# Redesigning a minibinder for a bacterial BolA protein

The target was a bacterial BolA family transcriptional regulator.

Target sequence: MNYVHKIDKLLRECFEPIFLEVIDESELHRGHTGFKEGTQTHFKILISAKIFEKMPRVARERAIHKALGSSIMQDIHALSIKFQ

Starting minibinder: GLSPEEIAEILSKDFLKELKKFIKKNGGVFDEKKNREAYAEILFKLIEKHGLGDKVKNAYALYKEVMDIVKSQ

Computed backbone of the complex, before any changes:
């Protein structure tokens, strides 16, 4: 299972999103620190969920970090989150 | 408004202080990759404490910038 699928599954389980798209942007960072050929290291998350509507942005980002957990966060070099 | 760089500078001193306390309590070994989620949690708490939650557009990018600042210390 690749990280795109793993992240997608975790976020659906934790937040029941109205909209979710997990994008591997690793190829856009070829040649930069943290890039590793054949791995997924740079991600963009587009997400909307009812639970986020009453949260400040930092709280939403904190909740996503918690849902991904230490194992996944160890392998992510960049994470960008767009709330819809 | 505050730039991401200005926010990182504001938070870096307190982040280093809290990071040192966390490392000391947890075996004394700095390991950013292994502890990334826990170190990032330190920053999330500081963002809330300083009332900067509405100024931060990408908390993970801010974490990496603050971490780079403190690693240069």
């Amino acid at each position: 299972m690749n990280y795109v699928h793993k992240i997608d599954k975790l976020l659906r389980e934790c937040f029941e999103p109205i909209f979710l798209e997990v994008i591997d942007e690793s190829e856009l960072h070829r040649g930069h620190t943290g890039f590793k050929e054949g791995t997924q290291t740079h991600f963009k998350i587009l997400i909307s969920a009812k639970i986020f509507e009453k949260m400040p942005r930092v709280a939403r980002e904190r909740a996503i970090h918690k849902a991904l957990g230490s194992s996944i966060m160890q392998d992510i070099h960049a994470l960008s989150i767009k709330f819809q | 408004g505050l730039s991401p760089e200005e926010i990182a500078e504001i938070l870096s001193k307190d982040f280093l202080k809290e990071l040192k306390k966390f490392i000391k309590k947890n075996g004394g070994v700095f390991d950013e990759k292994k502890n990334r989620e826990a170190y990032a949690e330190i920053l999330f708490k500081l963002i809330e404490k300083h009332g900067l939650g509405d100024k931060v557009k990408n908390a993970y990018a801010l974490y990496k910038e603050v971490m780079d600042i403190v690693k240069s210390q």

All structures here are models, and the effects on binding are estimates drawn from them, untested by experiment.

1. The first candidate made three swaps in the starting binder: R to K at position 36 and F to I at position 44, both in helix 2, and N to M at loop position 58. It was a far poorer predicted binder, so the starting design remained the template, the best design so far. In that template, R36 hydrogen-bonded to the backbone of target M73, Q74 and I76, F44 lay against target V58, E61, R62 and H65, and N58 bonded to the backbone of target L79. The candidate could not be placed reliably on the target, and no single swap could be blamed.

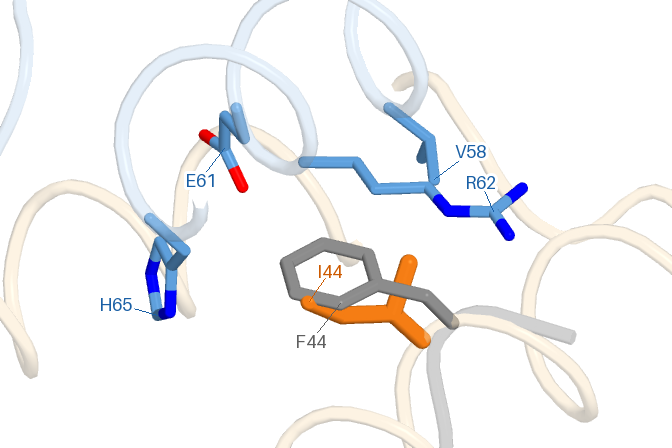
F to I at position 44, overlaid on the template's pose, with the old side chain gray, the new one orange and target V58, E61, R62 and H65 blue. Each close-up shows one of several predicted models, with close polar atoms joined by dashes; the discussion ignores those that don't recur across predictions.

2. Next came F to Q at position 44 and K to E at position 45 in helix 2, with K to S at loop position 57. Together they were predicted to be highly damaging. The template's K45 sat near the like-charged target R62, and its K57 bonded through the backbone to target R57. No dependable binding arrangement emerged for the candidate. Trading an aromatic ring for polar glutamine may have cost packing at position 44, though the three effects could not be separated.

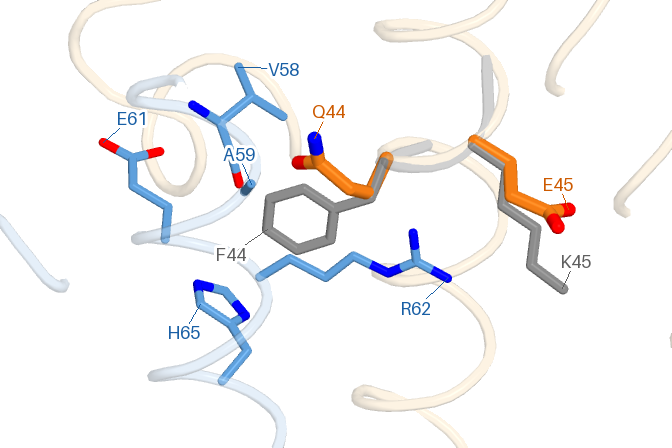
F to Q at position 44 and K to E at position 45, overlaid on the template's pose beside target V58, E61, R62 and H65.

3. With P to K at position 4, in helix 1, the modelled interface deteriorated. Neither residue kept up any contact with the target. Elsewhere, binder F44 lost its packing against target E61 while binder K45 settled against target R62, but the contacts did not explain why this swap mattered.

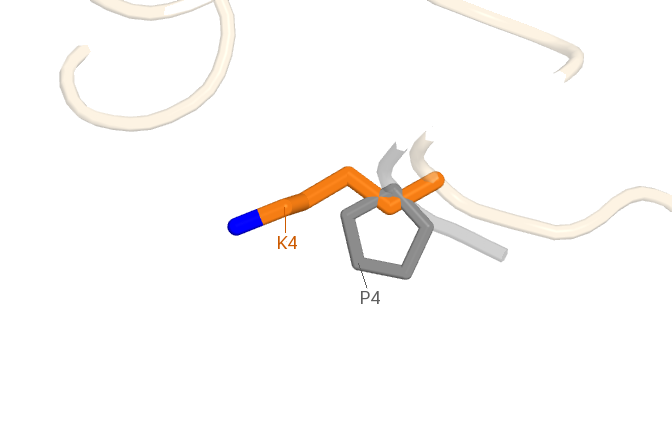
P to K at position 4, with no target residue near enough to draw.

4. This candidate changed helix 2 by E to M at position 37, A to Q at position 40 and E to R at position 48. The set was predicted to destabilize the complex severely. In the template, E37 and E48 formed salt bridges with target K66 and R62 respectively, and A40 just grazed target H65. The candidate's placement was too uncertain to read, but removing both acids and adding an arginine plausibly suited this positively charged surface poorly.

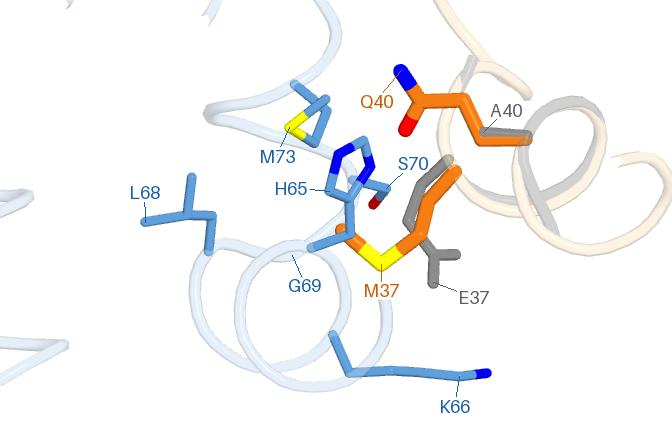
E to M at position 37 and A to Q at position 40, overlaid on the template's pose near target H65, K66, G69, S70 and M73.

5. Swapping K to D at position 45 gave a better predicted binder, which became the template. Lysine had held a positive charge close to target R62, whereas aspartate formed a salt bridge with it. The likely gain was a repulsion turned into an attraction, as D45 joined the binder's E41 and E48 around the same arginine. Spaced three or four residues apart, these acids shared one face of helix 2.

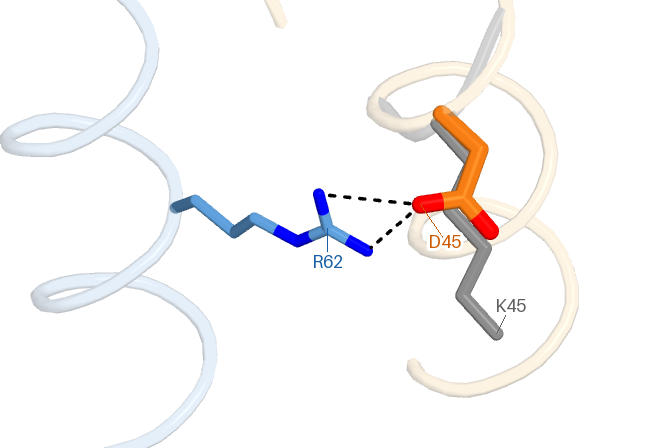
K to D at position 45, beside target R62.

6. On its own, R to K at position 36 was computed to be strongly unfavorable. Arginine had hydrogen-bonded to the backbone of target M73, Q74 and I76, and with lysine the binder found no convincing fit. Since both residues are positive, shape probably mattered: arginine's flat guanidinium group can reach several backbone carbonyls at once, a span that lysine's single amino group struggles to match.

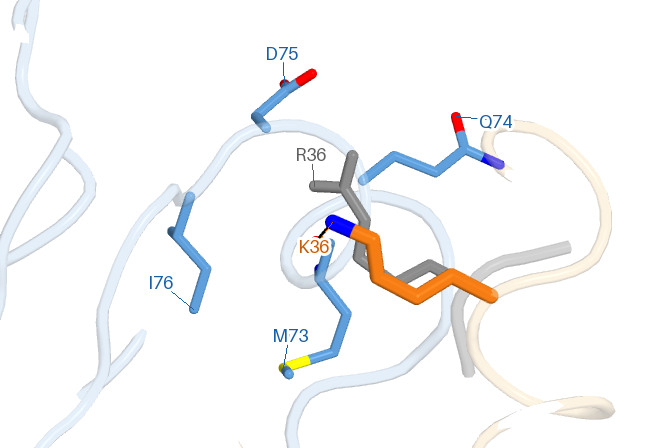
R to K at position 36, with target M73, Q74, D75 and I76.

7. Here R to K at position 36 was combined with E to A at position 41 and, in helix 3, Y to F at position 60. The modelled interface deteriorated sharply. K36 kept only the bond to the backbone of target M73, and A41 scarcely reached target R62, where glutamate had made a salt bridge. F60 retained the tyrosine's packing but lacked its hydrogen bond to the backbone of target I76. Binder E37 also came away from target S70. With several interactions gone at once, each swap's share was unclear.

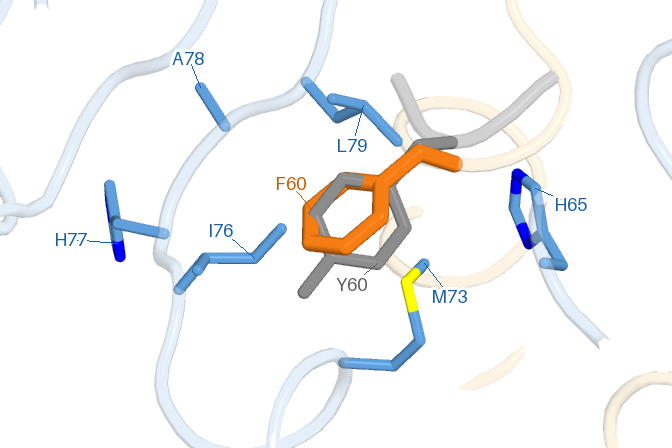
Y to F at position 60, among target H65, M73, I76, H77, A78 and L79.

8. Changing F to W at position 44 produced a much poorer predicted binder. Tryptophan still met target V58, R62 and H65, but no longer E61. Farther along the helix, binder R36 lost its bonds to the backbone of target M73, Q74 and I76. A new backbone bond from binder K33 to target Q74 and a salt bridge from binder E37 to target K66 did not compensate. The larger ring may have shifted helix 2 enough to dislodge R36.

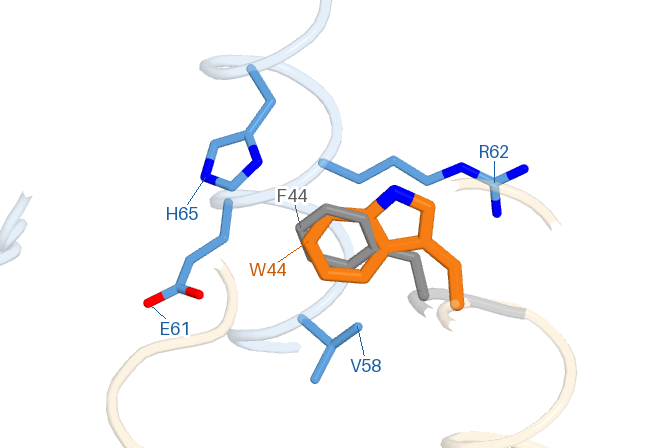
F to W at position 44, with target V58, E61, R62 and H65.

9. The swap of E to Y at position 48 was predicted to be very damaging. Glutamate had formed a salt bridge with target R62, and the tyrosine version yielded no trustworthy model of the complex. Lost charge, added bulk or both could have been responsible. The binder's remaining acids, E41 and D45, apparently could not make up for the change.

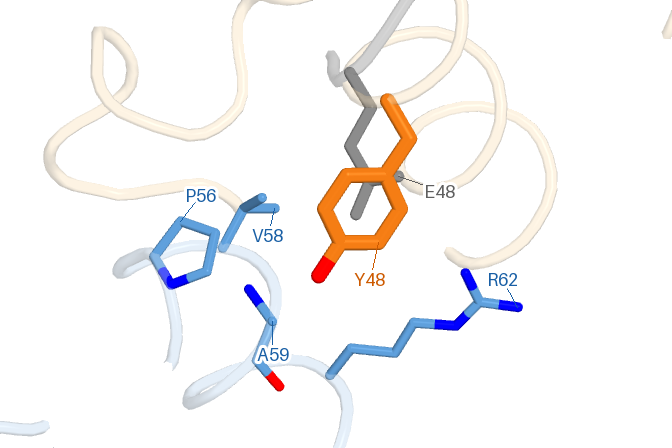
E to Y at position 48, near target P56, V58, A59 and R62.

10. Another candidate carried R to K at position 36, E to K at position 37 and G to Q at loop position 53. These swaps were predicted to destabilize the complex greatly. In the template, E37 rested against target G69 and S70, and G53 brushed target V58. No reliable new contacts could be assigned. Lysine at position 36 had already caused a large predicted loss alone, so this result said little about the other two swaps.

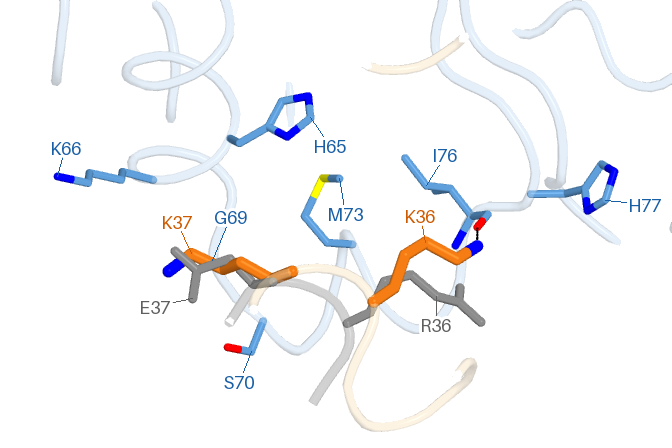
R to K at position 36 and E to K at position 37, near target K66, G69, S70, M73 and I76.

11. With A to L at position 40, K to F at position 57 and Y to F at position 60, the modelled interface improved, and all three swaps entered the template. Leucine packed against target H65, which alanine had hardly reached. F57 kept the backbone bond to target R57 and added packing against it, while neighboring binder V56 gained its own backbone bond to that arginine. F60 preserved the ring's contacts but gave up the hydrogen bond to target I76. Fuller packing was a plausible source of the gain, though no one swap could take the credit.

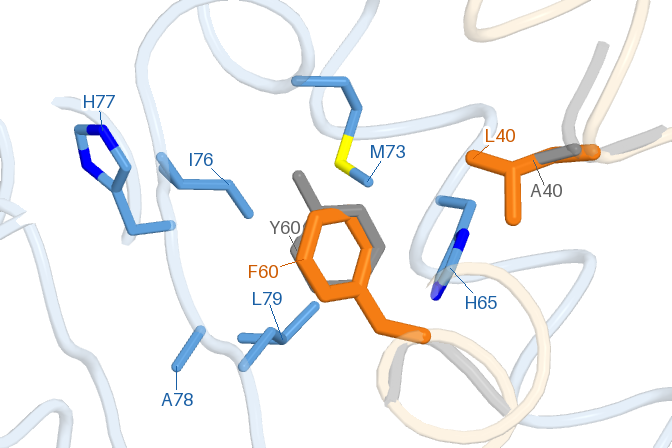
Y to F at position 60 and A to L at position 40, with target H65, M73, I76, H77, A78 and L79.

12. In the loop before helix 3, N to S at position 58 was computed to be unfavorable. Asparagine had hydrogen-bonded to the backbone of target L79, a strand residue, whereas serine made only glancing contact with target R57, E61 and L79. Serine is also polar, but it was probably too short to bridge the gap.

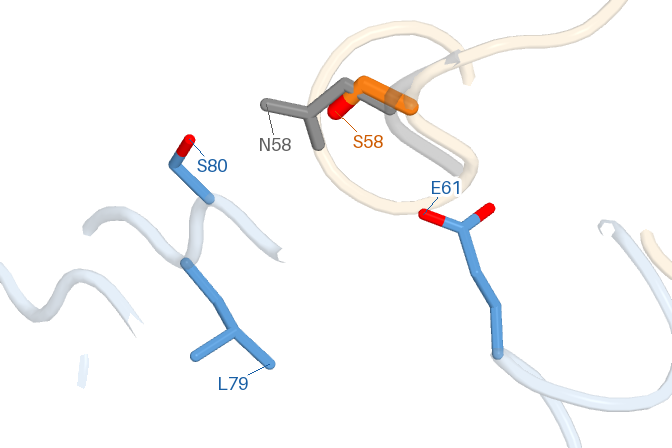
N to S at position 58, beside target E61, L79 and S80.

13. Swapping E to S at position 37 was predicted to be advantageous, and the template took on the serine. Both residues lay against target S70, so the contacts did not explain the gain. Glutamate's starting salt bridge with target K66 was already absent from the preceding template, which may have left little to lose by removing the charge.

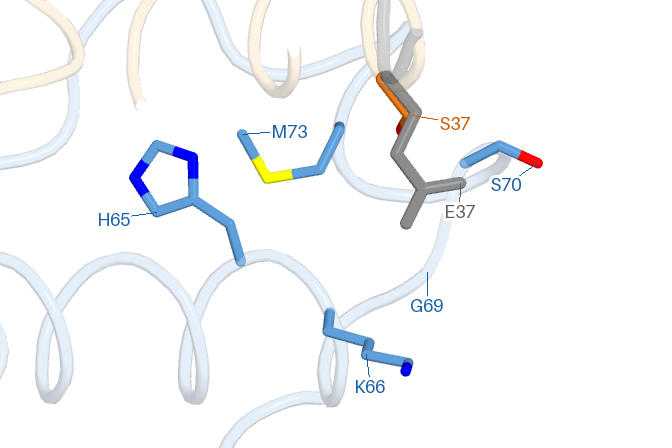
E to S at position 37, near target H65, K66, G69, S70 and M73.

14. Changing F to Y at position 60 restored the original residue and left the modelled interface about as good as before. The template kept phenylalanine. Both rings nestled among target H65, M73, I76, H77, A78 and L79, and tyrosine regained the bond to the backbone of I76. That bond seemed to bring little net benefit, perhaps because a hydroxyl must give up bonds to water to make it.

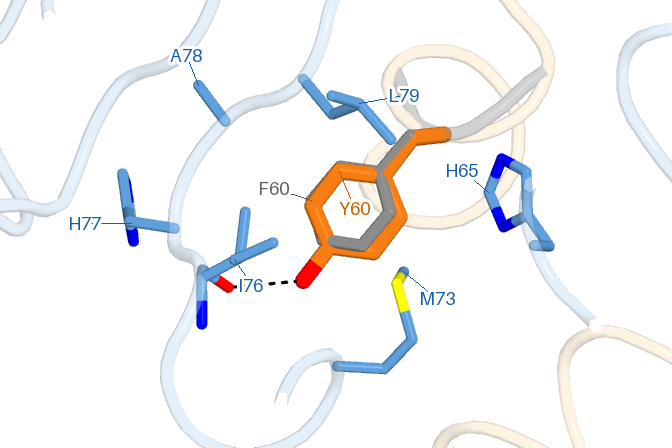
F to Y at position 60, among target H65, M73, I76, H77, A78 and L79.

15. In the loop before helix 2, K to S at position 34 was predicted to be tolerated, with no real gain, and was not carried forward. The backbone hydrogen bond to target Q74 survived, as might be expected if it did not depend on the lysine side chain. Binder E41 lost its packing against target R62 at no evident overall cost.

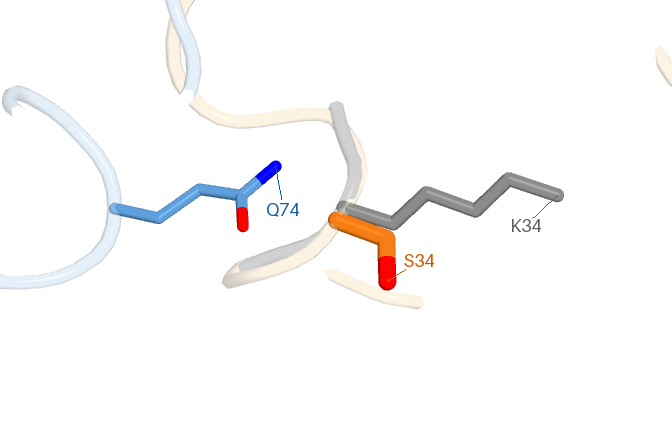
K to S at position 34, beside target Q74.

16. The candidate with F to D at position 44 was a far poorer predicted binder. Phenylalanine had covered target V58, E61, R62 and H65, and with aspartate no credible bound arrangement was found. Although target R62 was close by, a small acid would probably leave the patch uncovered and might be repelled by target E61. Taken with the tryptophan result, this suggested a site sensitive to both size and chemistry.

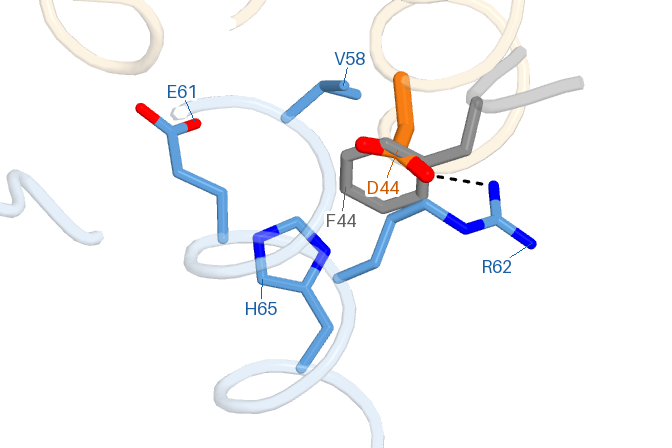
F to D at position 44, with target V58, E61, R62 and H65.

17. Swapping K to T at position 34 was computed to be essentially neutral, and the template stayed as it was. Threonine made the same backbone bond to target Q74 as lysine and serine had, again suggesting that the side chain mattered little here.

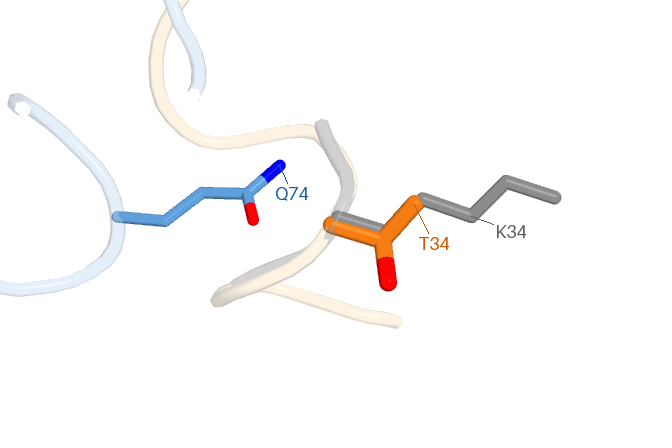
K to T at position 34, beside target Q74.

The best design overall was candidate 13, a far better predicted binder than the starting design, with a confidently modelled interface. It carried E to S at position 37, A to L at position 40, K to D at position 45, K to F at position 57 and Y to F at position 60.

Final sequence: GLSPEEIAEILSKDFLKELKKFIKKNGGVFDEKKNRSAYLEILFDLIEKHGLGDKVFNAFALYKEVMDIVKSQ

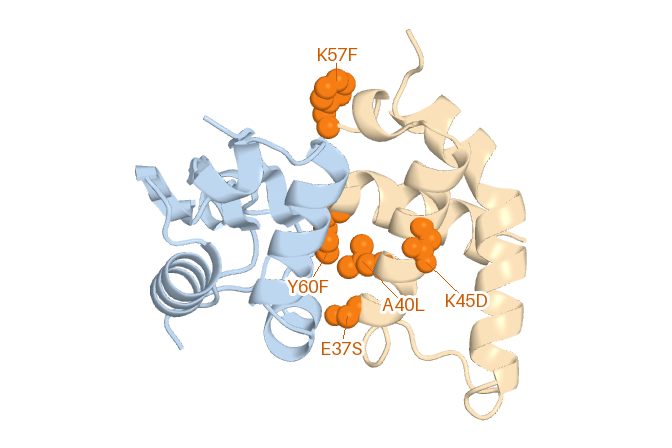
The whole final complex, with the target pale blue, the binder pale orange and the side chains that differ from the start as orange spheres.

Against this target, the predictions favored a binder with arginine at position 36 to hydrogen-bond to the backbone of target M73, Q74 and I76, and phenylalanine at position 44 to cover target V58, E61, R62 and H65. They favored acids facing target R62, with direct evidence at binder positions 45 and 48 and only a combined test at 41. Asparagine suited position 58, where it reached the backbone of target L79, and serine did better than glutamate at 37. Either phenylalanine or tyrosine served at 60, while L40 and F57 added packing against target H65 and R57, although they were only tested within a group of swaps. Position 34 accepted lysine, serine or threonine. The models argued against lysine at 36, tryptophan or aspartate at 44, a positive charge at 45, tyrosine at 48, serine at 58 and, for unclear reasons, lysine in place of the proline at 4.